The starting design is a 66-residue helical minibinder aimed at a nuclear transport factor 2 family protein from Micrococcales. Nothing here has been tested at the bench: the structures and all effects on binding are a model's predictions.

Target sequence: MTNQSLQAWYDNYLATFNAQDLSGLEEFLAPQIYFDWGGDMEDLDGREAFFAFYRIAWQHFTERVRGTVLAADEHHIRALVENTIEVTRDWPDSPLRSYTRGEVIHLKGEMTYTLQDRKITRIA

Starting binder: PTYEQVLANFARVIGEAESDGDRDILGKLLALRERFVASGSRDPRDLRRTNFRLFIYEAILAVKRQ

The binder meets the target with its third helix. At one end, its Arg45 lies against the target's Asp40, while its Arg49 and Arg53 form salt bridges with Glu42 in the same acidic loop. In the middle, the binder's Phe52, Phe55 and Ile56 cover a hydrophobic patch that includes the target's Leu44, Phe53, Ile56, Trp91 and Pro95. Farther along, the binder's Ala59, Ile60 and Val63 rest on a target helix at Glu48 and Ala52.

Each variant is built from the incumbent, the best design so far, and compared with it.

## Position 53 to glutamine

With glutamine in place of the binder's Arg53, predicted affinity increases. The arginine had a salt bridge to the target's Glu42, whereas the glutamine only grazes Asp43. These contacts do not explain the gain, but evidently a salt bridge need not be worth keeping. This variant becomes the incumbent.

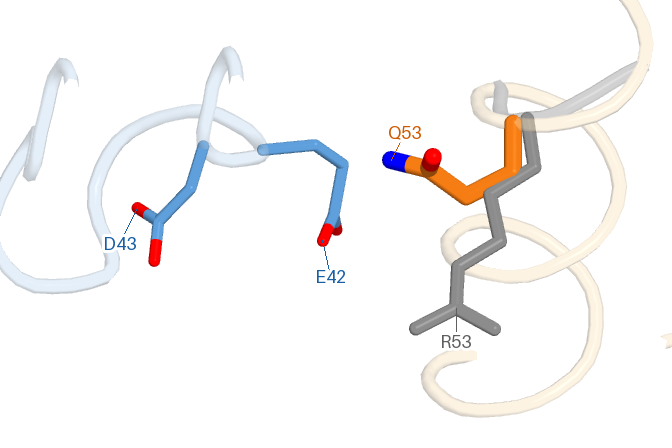
Glutamine in place of Arg53 near the target's Glu42 and Asp43, with the old side chain gray, the new one orange and the target's residues blue. These views use one predicted model apiece and draw its polar contacts as dashes; the description keeps to bonds found in a majority of the models.

## Position 55 to lysine

Lysine in place of the binder's Phe55 is expected to make a stronger binder. The ring lay on the target's Phe53, Ile56, Trp91 and Pro95; the lysine instead forms a salt bridge with Asp93.

The pose shifts, and the binder's Phe52 now occupies the ring's former patch. Contacts with the target's Leu44 and Ala52 fall away, but the binder's Arg35 pairs with Glu42, and its Arg48 hydrogen-bonds to the backbone of Pro92 and Ser94. The benefit probably comes from this whole rearrangement. Lys55 is carried forward.

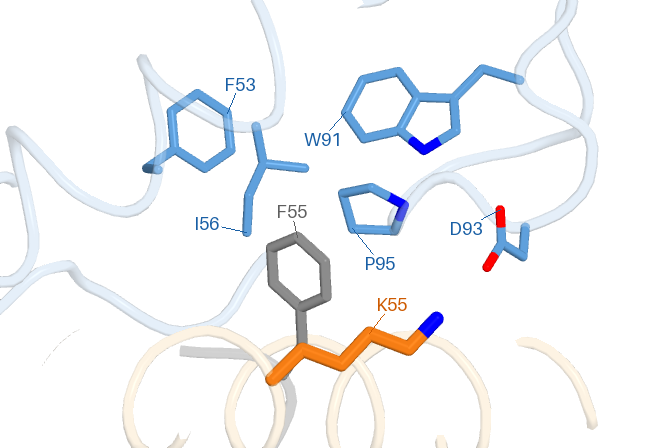
Lysine in place of Phe55, with the target's Phe53, Ile56, Trp91, Asp93 and Pro95.

## Position 52 to valine

A variant with valine in place of the binder's Phe52 is predicted to bind far worse. The phenylalanine sat against the target's Phe53, Ile56, Trp91 and Pro95, and without it the model cannot place the binder reliably. Valine is hydrophobic too, but likely too short to fill a site that suits a broad aromatic ring. Phe52 stays.

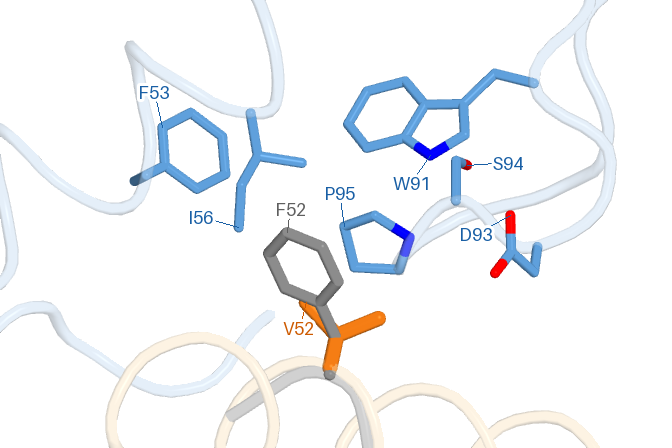
Valine in place of Phe52, laid onto the earlier design's pose near the target's Phe53, Ile56, Trp91 and Pro95.

## Position 55 to tyrosine

Putting tyrosine in place of the binder's Lys55 sharply decreases predicted affinity. The salt bridge to the target's Asp93 gives way to packing on its Ile56 and Pro95. The pose shifts, returning the binder's Phe52 to the target's Glu42, Leu44 and Leu96 and undoing the polar contacts of binder Arg35 and Arg48. Like the original phenylalanine, a ring here seems to compete with Phe52 for the same patch. The lysine is kept.

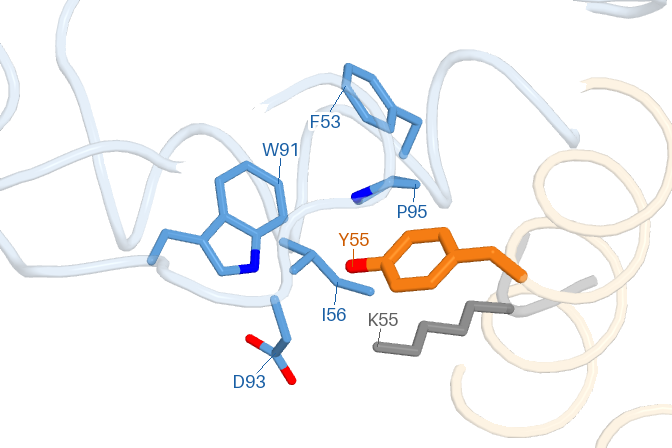
Tyrosine in place of Lys55, with the target's Phe53, Ile56, Trp91, Asp93 and Pro95.

## Positions 35 and 60 to lysine

With lysines in place of both Arg35, on the binder's second helix, and Ile60, the design is expected to be a much weaker binder. Arg35 had paired with the target's Glu42, and Ile60 had rested on Glu48 and Ala49. The variant has no dependable pose. Shorter reach at 35 or a charge at 60 could be responsible, but the effects cannot be separated, and neither substitution is retained.

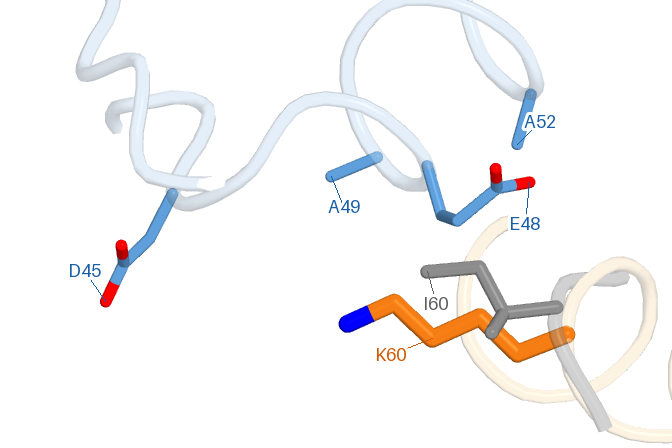
Lysine in place of Ile60, with the target's Asp45, Glu48, Ala49 and Ala52.

## Position 59 to aspartate, 63 to glutamine

Aspartate in place of the binder's Ala59, together with glutamine in place of Val63, increases predicted affinity. The old side chains made only glancing contact with the target's Ala52 and Arg55, respectively. Now Asp59 sits against Ala52 and forms a salt bridge with Arg55, while Gln63 lies against that same arginine. Longer polar side chains appear to suit this basic spot on a largely acidic surface. The pair shares the credit, and both enter the incumbent.

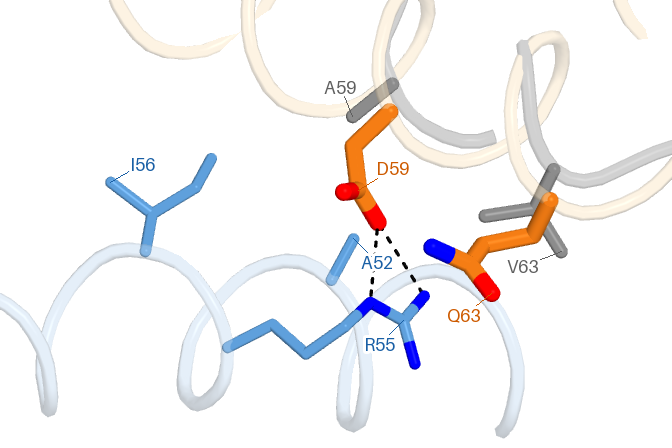
Aspartate in place of Ala59 and glutamine in place of Val63, with the target's Ala52, Arg55 and Ile56.

## Position 56 to glutamine

The design is predicted to bind much worse with glutamine in place of its Ile56. The isoleucine nestled against the target's Ala49, Ala52 and Phe53. Glutamine keeps Ala52 and hydrogen-bonds to the backbone of Ala49, but loses Phe53, and the binder's Arg35 salt bridge also goes. A hydrogen bond is apparently poor compensation for a close nonpolar fit, so Ile56 remains.

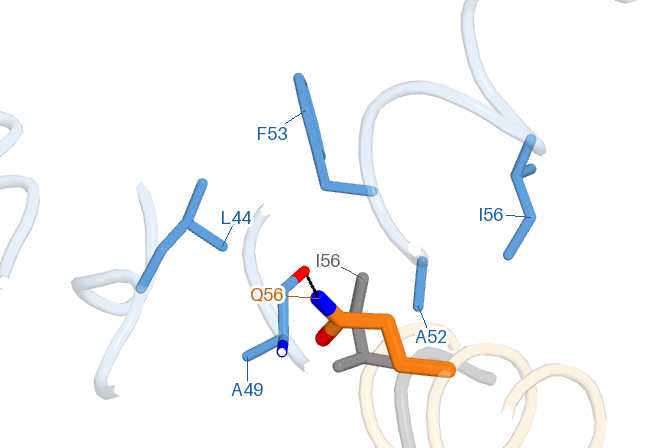
Glutamine in place of the binder's Ile56, with the target's Leu44, Ala49, Ala52, Phe53 and Ile56.

## Position 52 to tyrosine

Tyrosine in place of the binder's Phe52 leaves predicted affinity about the same. Its ring preserves the packing on the target's Phe53, Ile56, Trp91 and Pro95, and it adds hydrogen bonds to the backbone of Phe53 and Ala57. These may only repay the cost of taking a hydroxyl out of water. Read alongside valine, this suggests that the ring is what matters. The incumbent keeps phenylalanine.

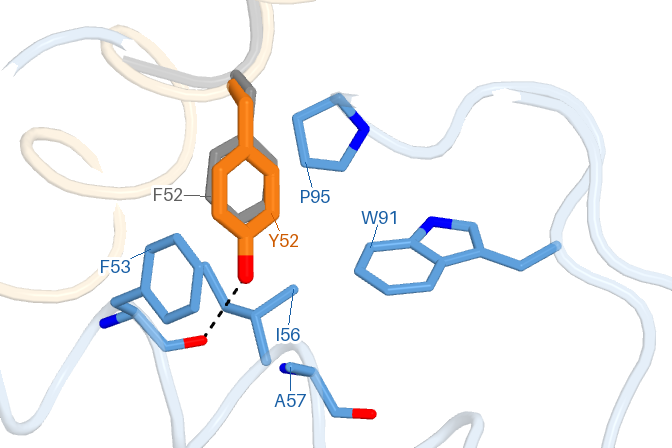
Tyrosine in place of Phe52, with the target's Phe53, Ile56, Ala57, Trp91 and Pro95.

## Position 35 to asparagine, 56 to phenylalanine

Asparagine in place of the binder's Arg35, combined with phenylalanine in place of Ile56, gives what is expected to be a far weaker binder. No convincing pose emerges. Asparagine cannot reproduce the salt bridge to the target's Glu42, and a ring may be too bulky for the space by Ala49, Ala52 and Phe53. Either could account for the loss, and both are dropped.

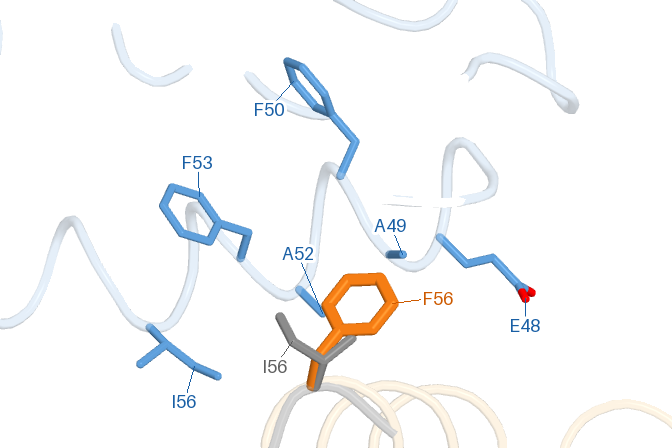
Phenylalanine in place of the binder's Ile56, laid onto the earlier design's pose near the target's Ala49, Ala52 and Phe53.

## Position 60 to valine

With valine in place of the binder's Ile60, predicted affinity is essentially unchanged. The shorter side chain still touches the target's Glu48 but no longer reaches Ala49. Valine remains branched and nonpolar, which may be all this position needs. The incumbent stands.

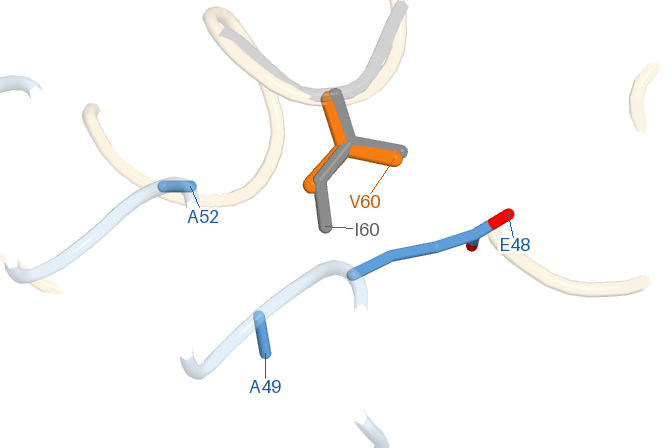
Valine in place of Ile60, with the target's Glu48, Ala49 and Ala52.

## Position 53 to methionine

Methionine in place of the binder's Gln53 is predicted to bind about equally well. In the current pose glutamine lies against the target's Glu42, and methionine does likewise. Since a polar and a nonpolar side chain serve alike, the position seems to need no particular polar interaction. Gln53 stays.

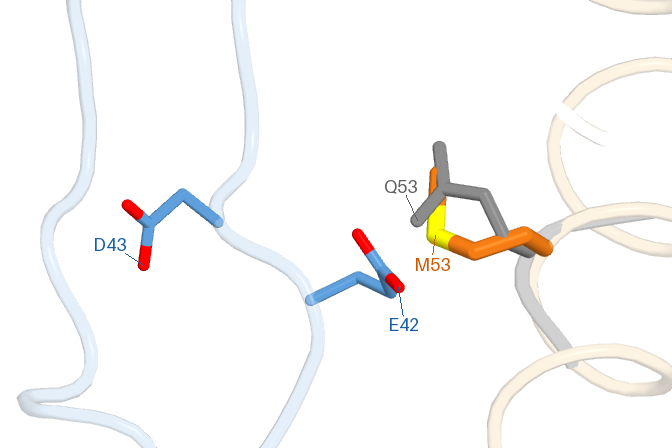
Methionine in place of Gln53, with the target's Glu42 and Asp43.

## Position 60 to arginine

Predicted affinity decreases steeply with arginine in place of the binder's Ile60. The arginine touches the target's Glu48 without forming a salt bridge, and the Ala49 contact is lost. Valine lost that contact harmlessly, so the likelier problem is a long, charged side chain where a compact one fits. A nearby opposite charge does not guarantee a pairing. Ile60 is retained.

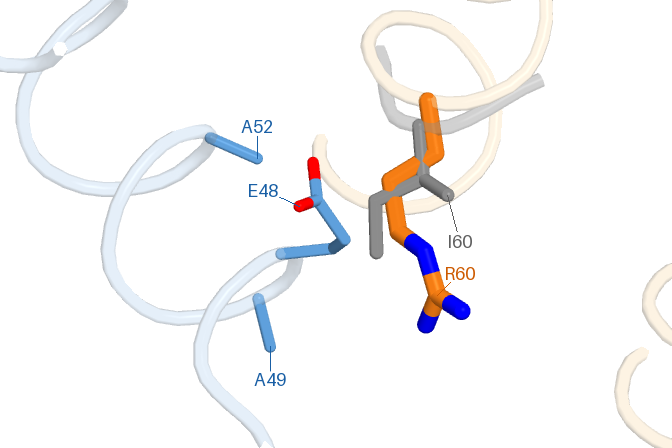
Arginine in place of Ile60, with the target's Glu48, Ala49 and Ala52.

## Position 28 to methionine

A variant with methionine in place of Lys28, on the binder's second helix, is expected to be a weaker binder. The lysine only brushed the target's Asp45, and methionine makes no lasting contact. Elsewhere, the binder's Arg35 and Gln53 lose touch with Glu42, and its Arg48 with Ser94. The lysine's charge may help orient the binder over this acidic surface, though its slight contact explains little. Lys28 stays.

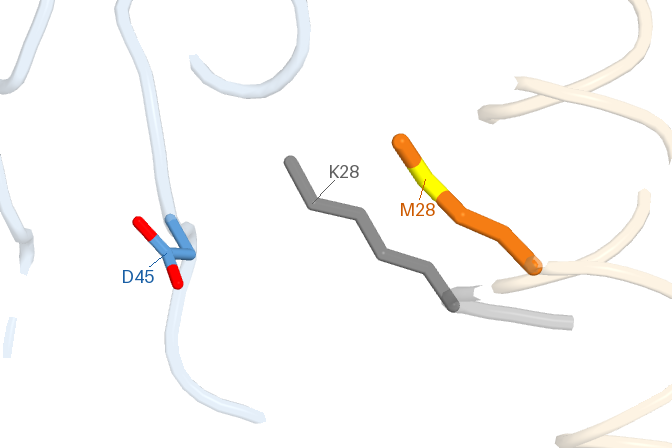
Methionine in place of Lys28, with the target's Asp45.

## Position 45 to valine, 48 to glutamate

With valine in place of the binder's Arg45 and glutamate in place of Arg48, the design is predicted to bind far worse. Position 45 has no stable contact before or after. At 48, a hydrogen bond to the backbone of the target's Ser94 dwindles to a faint touch. Removing positive charge and adding negative charge near the target's Asp40 and Asp93 plausibly hurts, though neither substitution can be singled out. Both arginines remain.

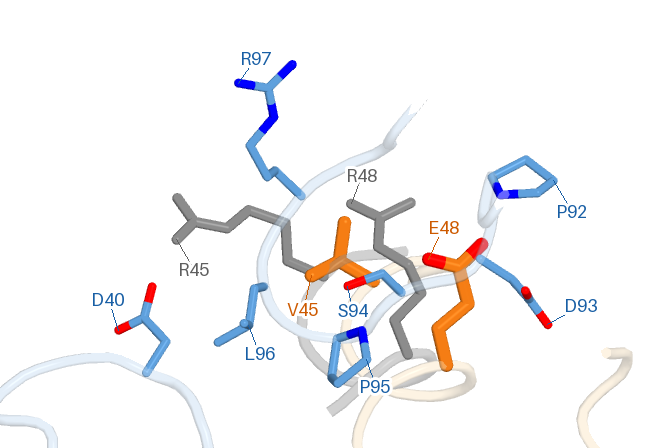
Valine in place of Arg45 and glutamate in place of Arg48, with the target's Asp40 and its loop from Pro92 to Arg97.

## Position 48 to leucine

Leucine in place of the binder's Arg48 makes little difference to predicted affinity. It trades the hydrogen bond to the target's Ser94 for packing on Asp93, while the binder's Arg49 gains a hydrogen bond to the backbone of Asp40. The Ser94 bond therefore looks dispensable, and its loss alone is unlikely to explain the previous variant. The incumbent is unchanged.

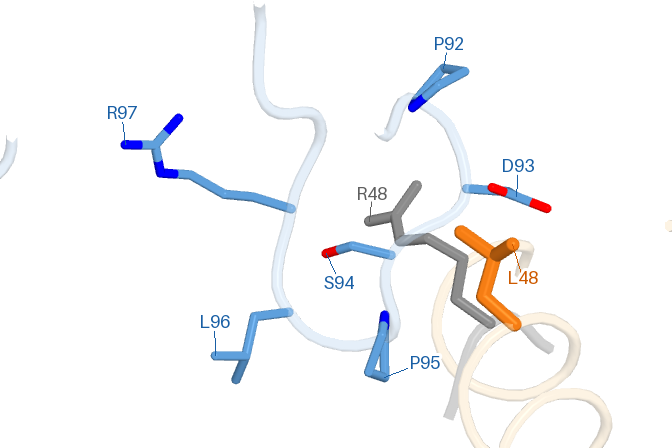
Leucine in place of Arg48, with the target's loop from Pro92 to Arg97.

## Position 28 to leucine, 60 to threonine

Predicted affinity decreases with leucine in place of the binder's Lys28 and threonine in place of Ile60. The binder adopts a different pose: Leu28 lands on the target's Glu48, while Thr60 leaves Glu48 and Ala49 and just skims Ala52 and Ile56. Lost charge at 28 or added polarity at 60 may have loosened the old arrangement. Neither substitution goes forward.

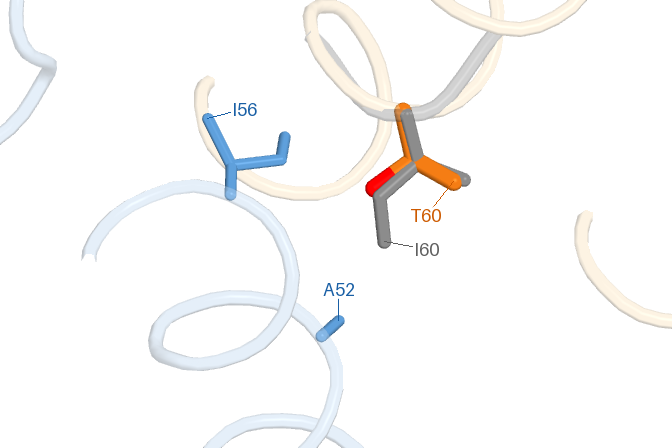
Threonine in place of Ile60 near the target's Ala52 and Ile56, with the old binder laid onto the new pose.

## Position 28 to asparagine, 49 to glutamate

Asparagine in place of the binder's Lys28, plus glutamate in place of Arg49, is expected to make a much weaker binder. Arg49 had lain along the target's Met41 and Glu42, and Lys28 near Asp45; now the model settles on no reliable pose. Repulsion between the new glutamate and the acidic loop is plausible, but the lost lysine may contribute too. The pair is discarded.

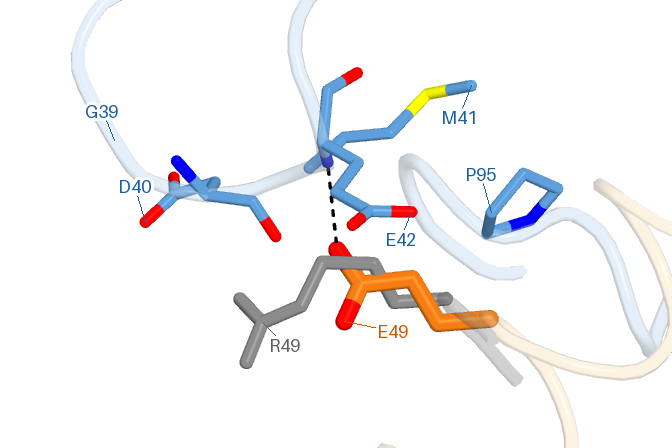
Glutamate in place of Arg49, with the target's Gly39, Asp40, Met41, Glu42 and Pro95.

## Position 64 to arginine

With arginine in place of the binder's Lys64, the design is predicted to bind better. Both side chains form a salt bridge with the target's Glu48, and the binder's Arg45 now hydrogen-bonds to the backbone of Asp40. Arginine's broad, flat charged group may hold the glutamate more securely, although the contacts alone do not establish this. The variant becomes the incumbent.

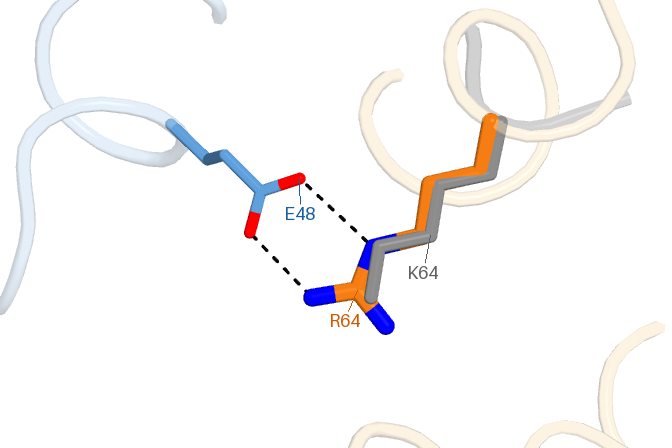
Arginine in place of Lys64, with the target's Glu48.

## The resulting design

The best design overall carries Gln53, Lys55, Asp59, Gln63 and Arg64. It is predicted to bind far better than the starting design, with a confidently modelled interface.

Final binder: PTYEQVLANFARVIGEAESDGDRDILGKLLALRERFVASGSRDPRDLRRTNFQLKIYEDILAQRRQ

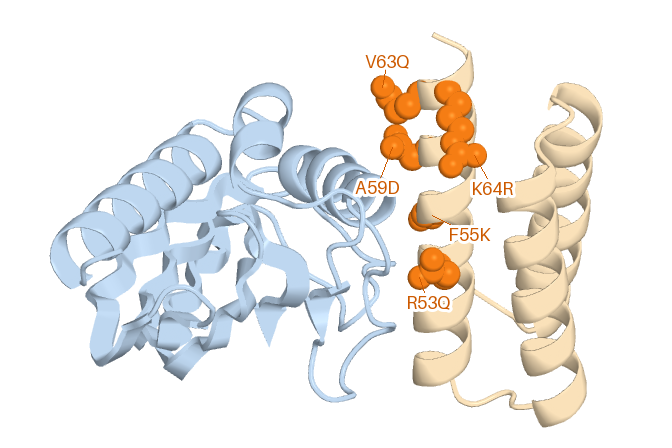
The whole final complex, with the target pale blue, the binder pale orange and the side chains that differ from the start as orange spheres.

## What this target wants

The predictions favor a small hydrophobic center on the binder's third helix. Position 52 needs an aromatic ring, phenylalanine or tyrosine, against the target's Phe53, Ile56, Trp91 and Pro95. Isoleucine suits position 56, over the target's Ala49, Ala52 and Phe53, and isoleucine or valine suits position 60.

Around that center, they favor matched charges: the binder's Lys55 with the target's Asp93, Arg64 with Glu48, Arg35 with Glu42, and Asp59, alongside Gln63, with the target's Arg55. The binder's Arg45 and Arg49 hydrogen-bond to the backbone of the acidic loop, and its Lys28 appears worth keeping. Position 48 tolerates leucine, and position 53 accepts glutamine or methionine.

The predictions argue against a small side chain at binder position 52, arginine at 53, a ring at 55, glutamine at 56 and a long positive side chain at 60. Glutamate at 48 or 49 also looks risky, as does replacing Arg35, though these were only tried alongside other substitutions.